The target is a NigD-like C-terminal beta sandwich domain-containing protein from Bacteroidota.

Target sequence: MKKITTSLFLFGAAILSLTVTSCNRWLNPGPETYATWATLAISDPYGDMSSSPYYFITDDTLLFYPMNHSSVNTEFKAVAGQRLILYYTDYESPEGAKSYTLVDNSHIRYINIVQMQLMATREIVKTSQPDTLGTDAIDPQYIWFGGGVFGTSRYLNMQLFLHAMDPEAHTFNLAHDLNRESPLEDGYYFLELRHDAHHDPEFVDYTAMLSFLLEGDCIEEGVKGLKIKVRTNNQGTKVYTFDYPKN

Starting nanobody, numbered sequentially along the chain: DVQLVESGGGLVQPGGSLRLSCAASGFTLSDYEMGWFRQAPGKEREFIGAIAGRLGNKYYADSEQGRFTISRDNSKNTLYLQMNSLRPEDTAVYYCAKGPRGFYGSLFDEYYDYWGQGTLVTVSS

Here is the predicted structure of the unmutated complex.
């Protein structure tokens, strides 16, 4: 397993909601902190107001330019395509009017980095023996597309409910069964979310966070999206259908 | 104030179609996860599908089997559910719901914090 330990991350129930209540403002006197999934991209440092050598493409297609990039640890190396969770605040200009008022380019926001939590990218496994990737149940919490960088690359992202004693012992794969007569069902590329607990007992609640690069035949012209088969703990086997985003 | 107002329900014959609307106010619909749910008499509330964020991720529960389509018109701040090939078992009160900010796909109704009053759909011959 390529260093995917950050993909099995302990995460609170809500990422953002605690910082929006007025009663929490006194306990957290700084700017409201947000979190988002993003992909790092390399920028021309003279191409925007931040002068940053990198920016973030959020999973909701916004471009976040860090104004405090010079305050980040000098040993940080920006790598194009790095998936991450970005913790940030809105940039507030000390010199006047609201600095976050969008001009003609409504996709751009200037932000301050609070924390970057790096994540590994996984690939779809094509196999004629999908059961070797595990048959244990898993309950998805969130599944979405996002984080694509220019052109054909797309990510399928997941947060899963995980009950584990040792969350690092668990493996997760998104499998395409080569025994299928057709790779598509009703125009959707068919996948299975596979979980192998390796006999780890259920104990404490965790959130598993996964990002899968979608490439090759699943993104060919004419594919409507994905069908993802999941064995759930209490509701049997479910198939979730996801349309690829369209403009 | 956040408000969600469903409309478009009514009586329809089996095999017919209906388009439900959900007019949203007090927030920008495209910034949030928006879902459609239904509750038949004597049954638990059932997820139908959702659309989330500026990217417009769409996802659907298995049970409708391709008969329903979610859409939105951001200029009107309105969510839609197009229902085709209706069956008597589709008879229910249909709700739109507002979930968390962002692009997440919630698969559970506990993550939706605002709900409309519902609109009744009756499918009968």
């Amino acid at each position: 397993m390529k260093k995917i330990t950050t993909s099995l991350f302990l995460f609170g129930a809500a990422i953002l909601s605690l910082t929006v209540t007025s009663c929490n403002r006194w306990l957290n006197p700084g700017p409201e902190t947000y979190a988002t999934w993003a992909t790092l991209a390399i920028s021309d440092p003279y191409g925007d107001m931040s002068s940053s050598p990198y920016y973030f493409i959020t999973d909701d297609t916004l471009l976040f330019y860090p104004m405090n990039h010079s305050s980040v640890n000098t040993e940080f190396k920006a790598v194009a395509g790095q998936r991450l969770i970005l913790y940030y605040t809105d940039y507030e200009s000390p010199e006047g009017a609201k600095s976050y008022t969008l001009v003609d380019n409504s996709h751009i926001r200037y932000i301050n980095i609070v924390q970057m939590q790096l994540m590994a990218t996984r690939e779809i496994v094509k196999t004629s023996q999908p059961d070797t990737l595990g048959t244990d149940a898993i309950d998805p919490q969130y599944i979405w597309f996002g984080g694509g960088v220019f052109g054909t690359s797309r990510y399928l992202n997941m947060q899963l409910f995980l009950h584990a004693m040792d969350p690092e012992a668990h493996t997760f794969n998104l499998a395409h069964d080569l025994n299928r007569e057709s790779p598509l069902e009703d125009g959707y590329y068919f996948l299975e979310l596979r979980h192998d607990a390796h006999h780890d007992p259920e104990f404490v609640d965790y959130t598993a966070m996964l990002s899968f690069l979608l490439e090759g035949d699943c993104i060919e012209e004419g594919v409507k999206g994905l069908k993802i088969k999941v064995r759930t703990n209490n509701q049997g086997t479910k198939v979730y259908t996801f349309d690829y985003p369209k403009n | 104030d956040v408000q969600l107002v469903e409309s478009g329900g009514g009586l329809v014959q089996p095999g017919g179609s209906l388009r439900l609307s959900c007019a949203a106010s007090g927030f920008t619909l495209s910034d949030y996860e928006m879902g459609w749910f239904r509750q038949a008499p004597g049954k638990e509330r059932e997820f139908i599908g959702a659309i989330a964020g500026r990217l417009g991720n769409k996802y659907y529960a298995d049970s409708e089997q391709g008969r329903f389509t979610i859409s939105r018109d951001n200029s009107k701040n309105t969510l839609y559910l197009q229902m085709n090939s209706l069956r008597p078992e589709d008879t229910a009160v249909y709700y739109c719901a507002k979930g968390p900010r962002g692009f997440y796909g919630s698969l559970f109704d506990e993550y939706y914090d605002y709900w409309g009053q519902g609109t009744l759909v009756t499918v009968s011959s």

All structures and binding effects here come from a computer model's assessment of the interface, not from measurement.

Round 1 gives the nanobody threonine in place of Lys58 in CDR2, plus proline in place of Tyr104 and alanine in place of Tyr111 in CDR3. Lys58 pairs backbones with target Asp243, Tyr104 lies against target Trp37, Tyr142 and Trp144, and Tyr111 hydrogen-bonds to target Gln141. Per the model, binding moves sharply downward from the start. No reliable pose emerges; losing two aromatic rings may matter, but the mutations can't be separated.

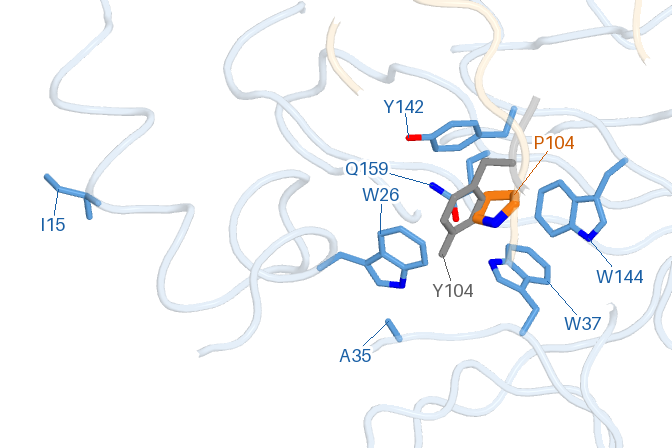
Proline in place of Tyr104 near target Trp37, Tyr142 and Trp144, with the old side chain gray, the new one orange and target residues blue. Only one of the repeated predictions is pictured each time, with dashes for its possible hydrogen bonds; the text counts only contacts that most of the models share.

Round 2 tries glutamine in place of Ala52 in CDR2, glutamine in place of Phe103 in CDR3, and proline in place of Tyr104. Ala52 has no steady partner, Phe103 touches target Asp59, Asp60 and Trp144, and Tyr104 meets the target's aromatic patch. On this prediction, the trio would make binding weaker. Placement is uncertain, perhaps because this version of CDR3 relies on its rings to cover target Trp144.

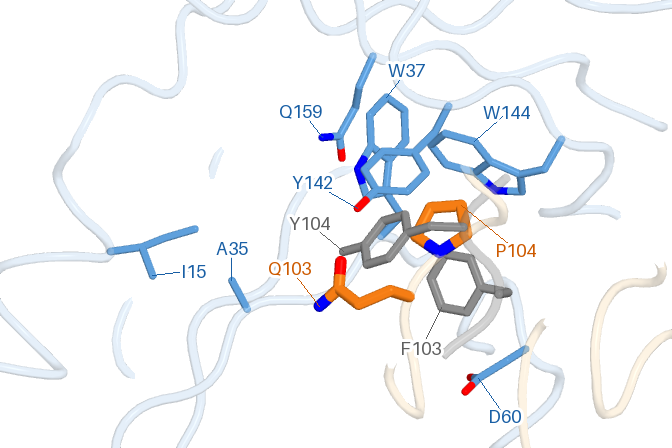
Proline in place of Tyr104 and glutamine in place of Phe103, near target Asp60, Tyr142 and Trp144.

Round 3 puts histidine in place of Arg54, valine in place of Leu55 and threonine in place of Tyr104. The first two, in CDR2, hydrogen-bond through their backbones to target Asp60, and Leu55 also rests against target Thr61 and Pro245. Predicted engagement of the target wanes greatly. There is no trustworthy pose, though the shorter, beta-branched valine and threonine may not reach the old partners.

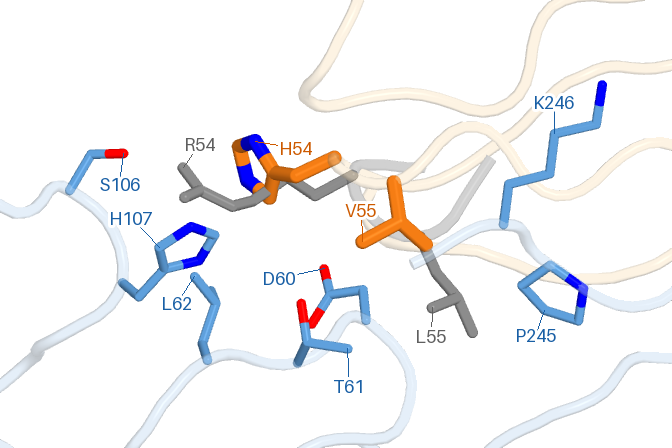
Valine in place of Leu55 and histidine in place of Arg54, near target Asp60, Thr61 and Pro245.

Round 4 isolates alanine in place of Tyr111, whose side chain lies against target Gln141, its hydrogen-bond partner. Modelled binding moves downward relative to the running best, still the starting design. The complex is unsettled, suggesting that a methyl group cannot replace that support in this background.

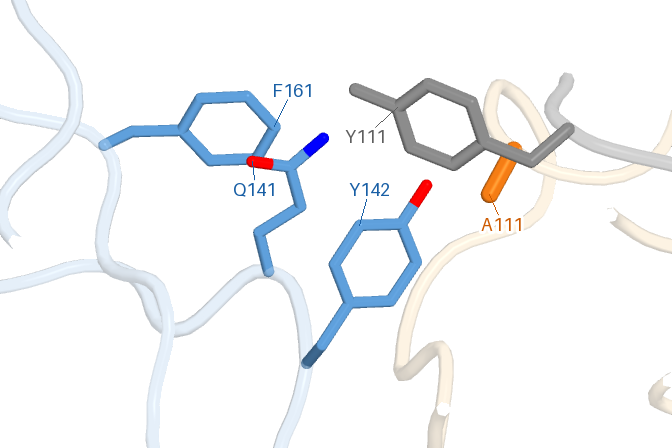
Alanine in place of Tyr111, with target Gln141, Tyr142 and Phe161.

Round 5 tests asparagine in place of Phe108, a CDR3 residue touching target Phe161. The prediction is that this would make binding stronger, and the variant becomes the running best. Asn108 has no steady contact, while nanobody Tyr104 loses its packing against target Trp37, as does nanobody Tyr111 against target Gln141. The contacts don't explain the gain.

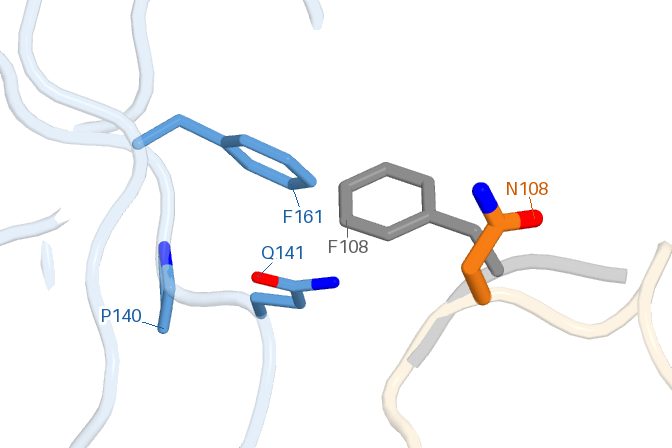
Asparagine in place of Phe108, with target Pro140, Gln141 and Phe161.

Round 6 adds glutamine in place of Ala52, which has no lasting target contact. Computed engagement wanes. Gln52 only grazes target Trp144. Nanobody Asn57 trades target Trp144 for Pro245, and framework Asp62 gains a backbone bond to target Val239, but nanobody Arg54 loses its bond to target Asp60 and Leu55 leaves target Pro245. The extra bulk seems to disturb CDR2 in this setting.

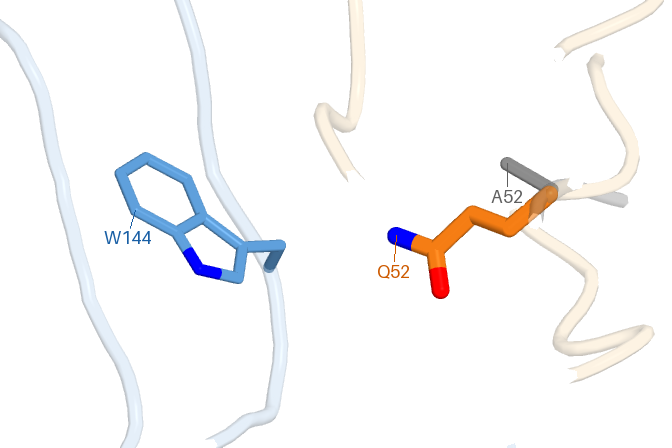
Glutamine in place of Ala52, beside target Trp144.

Round 7 brings threonine in place of Tyr59, arginine in place of Phe103 and methionine in place of Gly105. Tyr59, in CDR2, leans on target Phe242, Phe103 covers target Asp59, Asp60 and Trp144, and Gly105 pairs backbones with target Ile143. Per the model, binding moves far downward. No dependable pose results; lost aromatic packing and crowding at the glycine are both plausible causes.

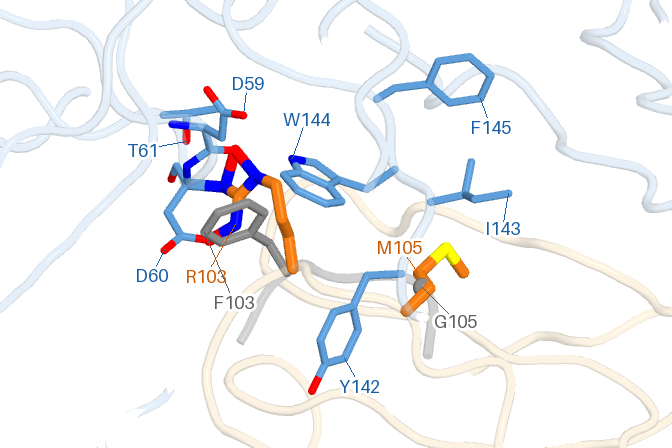
Arginine in place of Phe103 and methionine in place of Gly105, near target Asp60, Ile143 and Trp144.

Round 8 uses leucine in place of Asn57, alanine in place of Tyr59 and lysine in place of Phe103. Asn57 touches target Trp144 and hydrogen-bonds to the backbone of target Phe145; the other two sit as in round 7. On this prediction, binding would be much weaker. The docking is doubtful, but as before, positive charge near the target's aspartates apparently fails to offset what is removed.

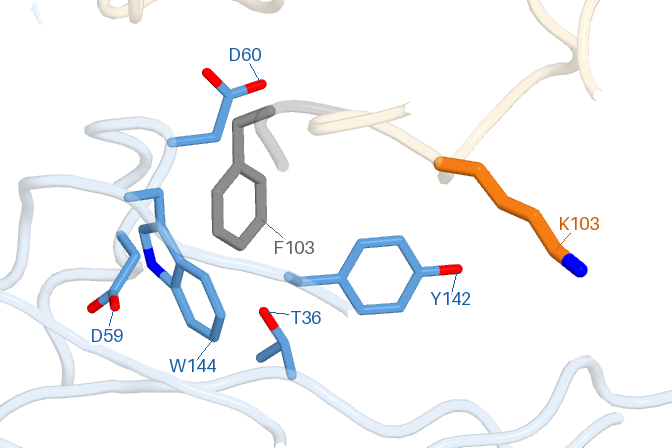
Lysine in place of Phe103, overlaid on the earlier design's pose, with target Asp59, Asp60 and Trp144.

Round 9 has histidine in place of Leu55, serine in place of Asn57 and leucine in place of Lys58. In the running best, Leu55 contacts target Thr61, Gly151 and Pro245, Asn57 bonds to target Phe145, and Lys58 forms a salt bridge with target Asp243. Modelled engagement falls steeply, leaving no clear placement. Possibly the set suits neither the hydrophobic contact at 55 nor the acidic neighbour of 58.

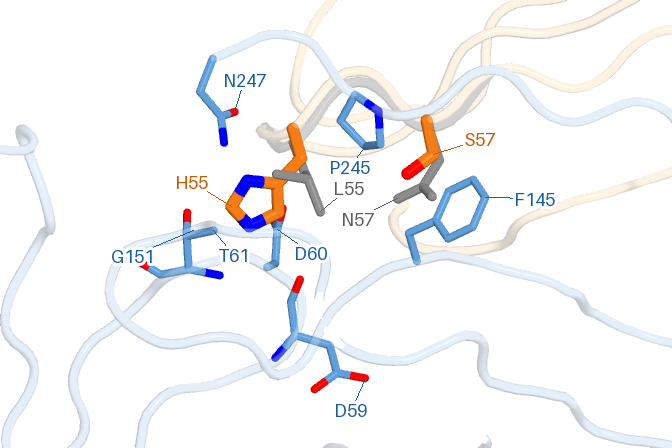
Histidine in place of Leu55 and serine in place of Asn57, overlaid on the earlier design's pose, with target Thr61, Phe145 and Pro245.

Round 10 puts tyrosine in place of Leu55, leucine in place of Tyr104 and arginine in place of Ser106. Leu55 sits by target Pro245, Tyr104 touches target Tyr142 and Trp144, and Ser106 touches that same tyrosine. Predicted binding drops well below the running best. Without a credible pose, overcrowding at 55 or 106 is only a guess.

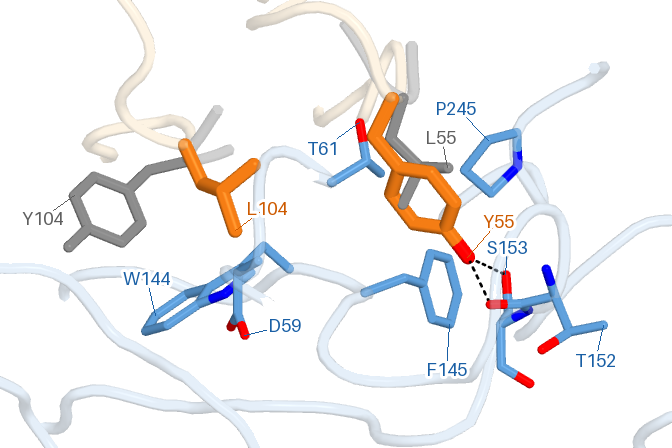
Tyrosine in place of Leu55 and leucine in place of Tyr104, near target Thr61, Trp144 and Pro245.

Round 11 tries serine in place of Arg54 and arginine in place of both Tyr59 and Ser106. Their target partners are Asp60, Phe242 and Tyr142, respectively. The model expects much weaker binding and cannot settle on an arrangement. Long, charged side chains may fit poorly against those two target rings.

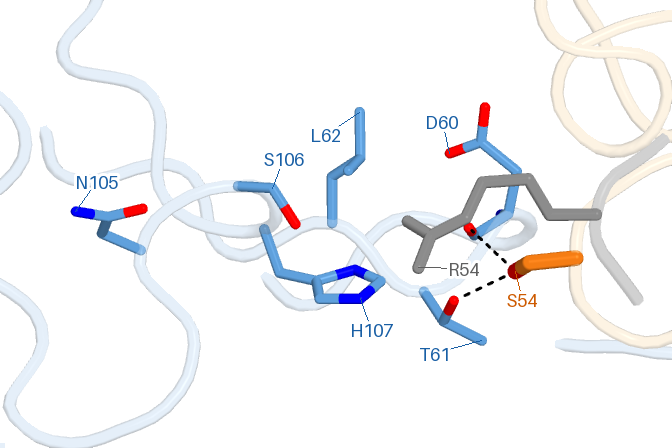
Serine in place of Arg54, with target Asp60, Thr61 and Leu62.

Round 12 combines alanine in place of Arg54, phenylalanine in place of Leu55 and arginine in place of Tyr104. The old residues meet the target around Asp60, Pro245 and Trp144, respectively. Computed engagement wanes severely. The geometry is unresolved, so bulk at 55, charge at 104 and the truncation at 54 all remain suspects.

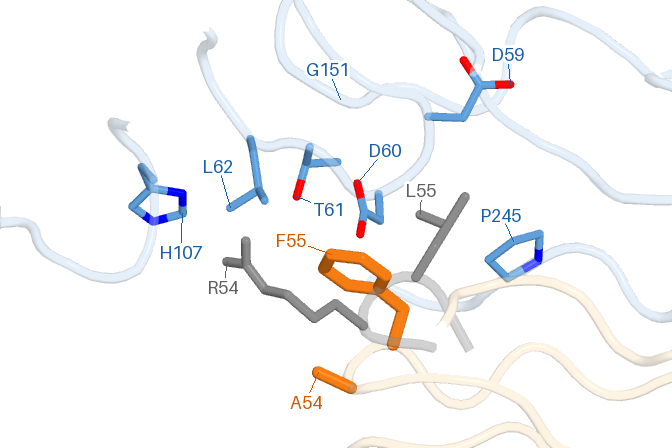
Phenylalanine in place of Leu55 and alanine in place of Arg54, near target Asp60, Thr61 and Pro245.

Round 13 tests only arginine in place of Leu55, which nestles among target Thr61, Gly151 and Pro245. Per the model, binding moves sharply downward. The pose is unreliable, but one mutation accounts for the result. This site probably prefers a medium-sized hydrophobic side chain, consistent with the earlier sets containing valine, histidine, tyrosine or phenylalanine here.

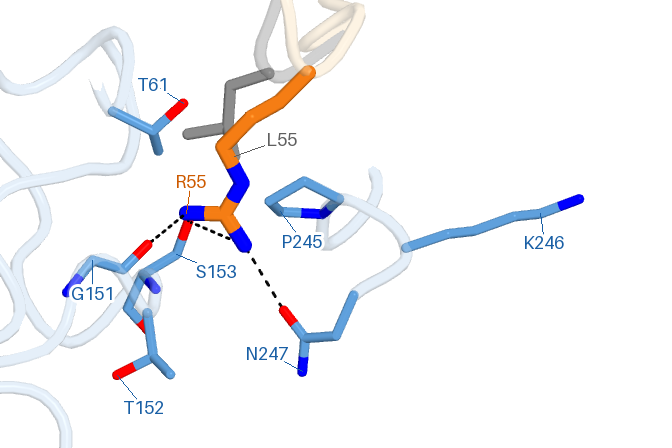
Arginine in place of Leu55, with target Thr61, Gly151 and Pro245.

Round 14 introduces threonine in place of Lys58, glycine in place of Ser106 and alanine in place of Tyr111. Lys58 holds target Asp243 by backbone pairing and a salt bridge, Ser106 touches target Tyr142, and Tyr111 now has no steady contact. On this prediction, binding would be much stronger, and all three join Asn108 in the running best.

The pose shifts. Thr58 keeps the backbone pairing and makes another hydrogen bond to target Asp243, Gly106 brushes target Gln141 and Tyr142, and Ala111 settles against that tyrosine. Nanobody Asn57 moves from target Trp144 and Phe145 to Pro245 and the Asp243 backbone. Smaller side chains may allow this reseating, though no single mutation can be credited. Unlike in round 4, Tyr111 has no bond to lose.

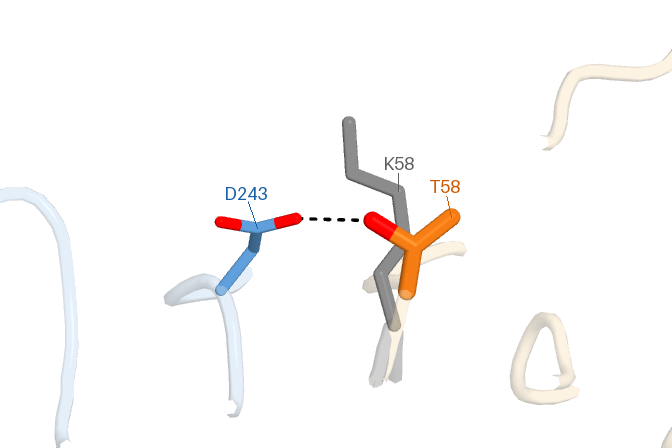
Threonine in place of Lys58, beside target Asp243.

Round 15 gives CDR3 methionine in place of both Arg101 and Asn108, and glutamine in place of Gly105. Arg101 touches target Tyr34, hydrogen-bonds to Tyr88 and forms a salt bridge with Asp90. Gly105 pairs with target Ile143, while Asn108 skims target Pro140, Gln141 and Phe161. Predicted engagement wanes greatly, with no convincing pose. As in round 7, a side chain at 105 may obstruct backbone pairing, although the other mutations could contribute.

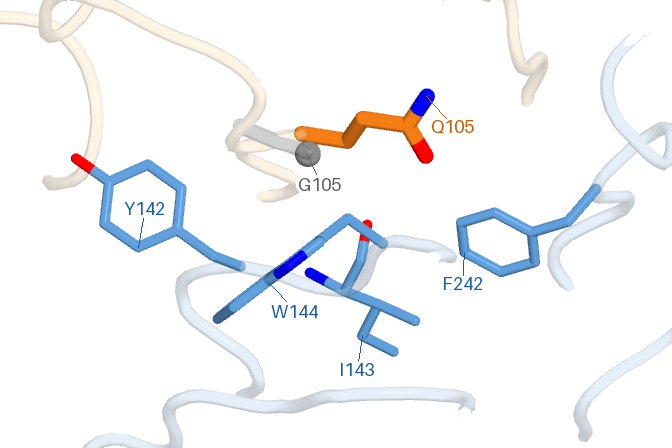
Glutamine in place of Gly105, with target Tyr142, Ile143, Trp144 and Phe242.

Round 16 tries phenylalanine in place of both Asn57 and Tyr104, and lysine in place of Arg101. Asn57 bonds to the target's Asp243 backbone, Arg101 bridges to target Asp90, and Tyr104 now touches target Asp59 and Trp144 and hydrogen-bonds to Asp60. Modelled binding moves neither clearly up nor down, so the running best stays. Phe57 lies against target Trp144, Phe145 and Pro245, Phe104 against target Asp60 and Trp144, and Lys101 finds no steady partner. New hydrophobic packing may balance the lost polar bonds.

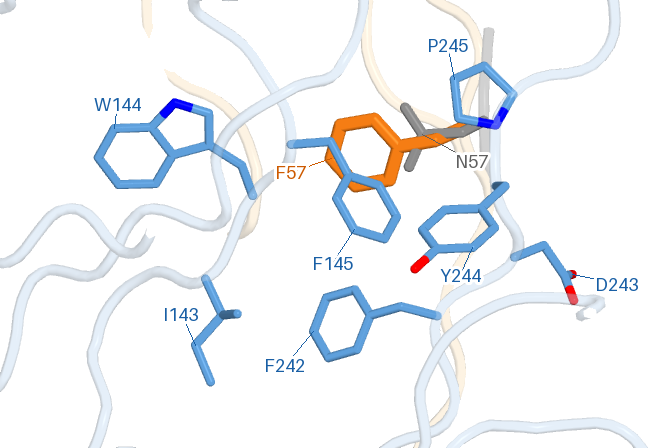
Phenylalanine in place of Asn57, with target Trp144, Phe145 and Pro245.

Round 17 applies glutamine in place of both Ala52 and Phe103, and proline in place of Tyr104. Ala52 still lacks a partner, Phe103 now rests on target Tyr142, and Tyr104 meets target Asp59, Asp60 and Trp144. On this prediction, the trio would make binding stronger, and it is kept.

Gln52 hydrogen-bonds to the backbone of target Phe145, a residue that nanobody Leu55 now also touches. Gln103 hydrogen-bonds to target Tyr142 and contacts Trp26, while Pro104 sits against target Trp26 and Trp144. Nanobody Arg54 loses its bond to the target's Asp60 backbone. These are the mutations that fare worse in round 2, so the shifted pose probably offers them different partners.

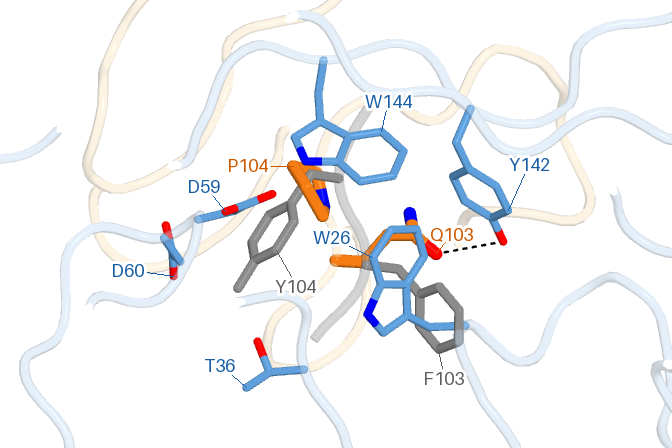
Proline in place of Tyr104 and glutamine in place of Phe103, near target Trp26, Tyr142 and Trp144.

The overall best carries the mutations from rounds 5, 14 and 17. Its interface is confidently modelled, and its predicted binding is far better than the starting nanobody's.

Final sequence: DVQLVESGGGLVQPGGSLRLSCAASGFTLSDYEMGWFRQAPGKEREFIGAIQGRLGNTYYADSEQGRFTISRDNSKNTLYLQMNSLRPEDTAVYYCAKGPRGQPGGLNDEAYDYWGQGTLVTVSS

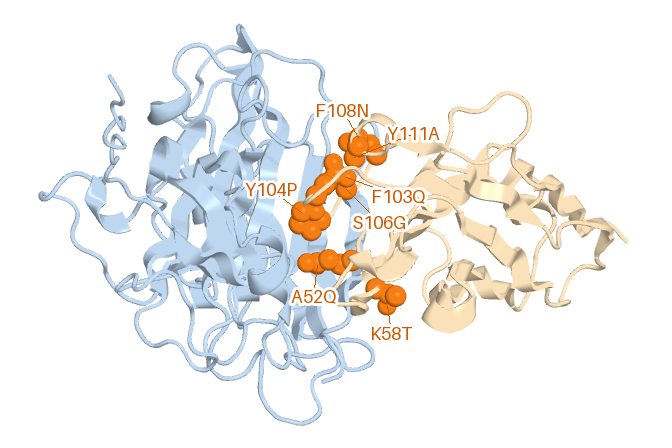
The whole final complex, with the target pale blue, the nanobody pale orange and side chains that differ from the start as orange spheres.

For this target, the predictions favor backbone pairing along two stretches of strand. Nanobody Thr58, Tyr60 and Asp62 pair with target Asp243, Thr241 and Val239, while nanobody Gly105 and Leu107 pair with target Ile143 and Gln141.

In CDR2 they favor leucine at 55 against target Pro245, a hydrogen-bond donor at 58 and probably an aromatic at 59 against target Phe242. Position 57 appears to accept either asparagine or phenylalanine. In CDR3, the favored design has leucine at 107 reaching target Pro140 and Tyr240, small residues at 106 and 111 beside target Tyr142, and asparagine rather than phenylalanine at 108. Nanobody Arg101 bridges to target Asp90 but may be replaceable. Glutamines at 52 and 103 with proline at 104 are favored as a set, and only in the later background.

The predictions argue against arginine at 55 and, less directly, against large rings there, long side chains at 105 or 106, positive charge at 103 and removing the ring at 59. They also favor retesting rejected mutations once the pose has moved.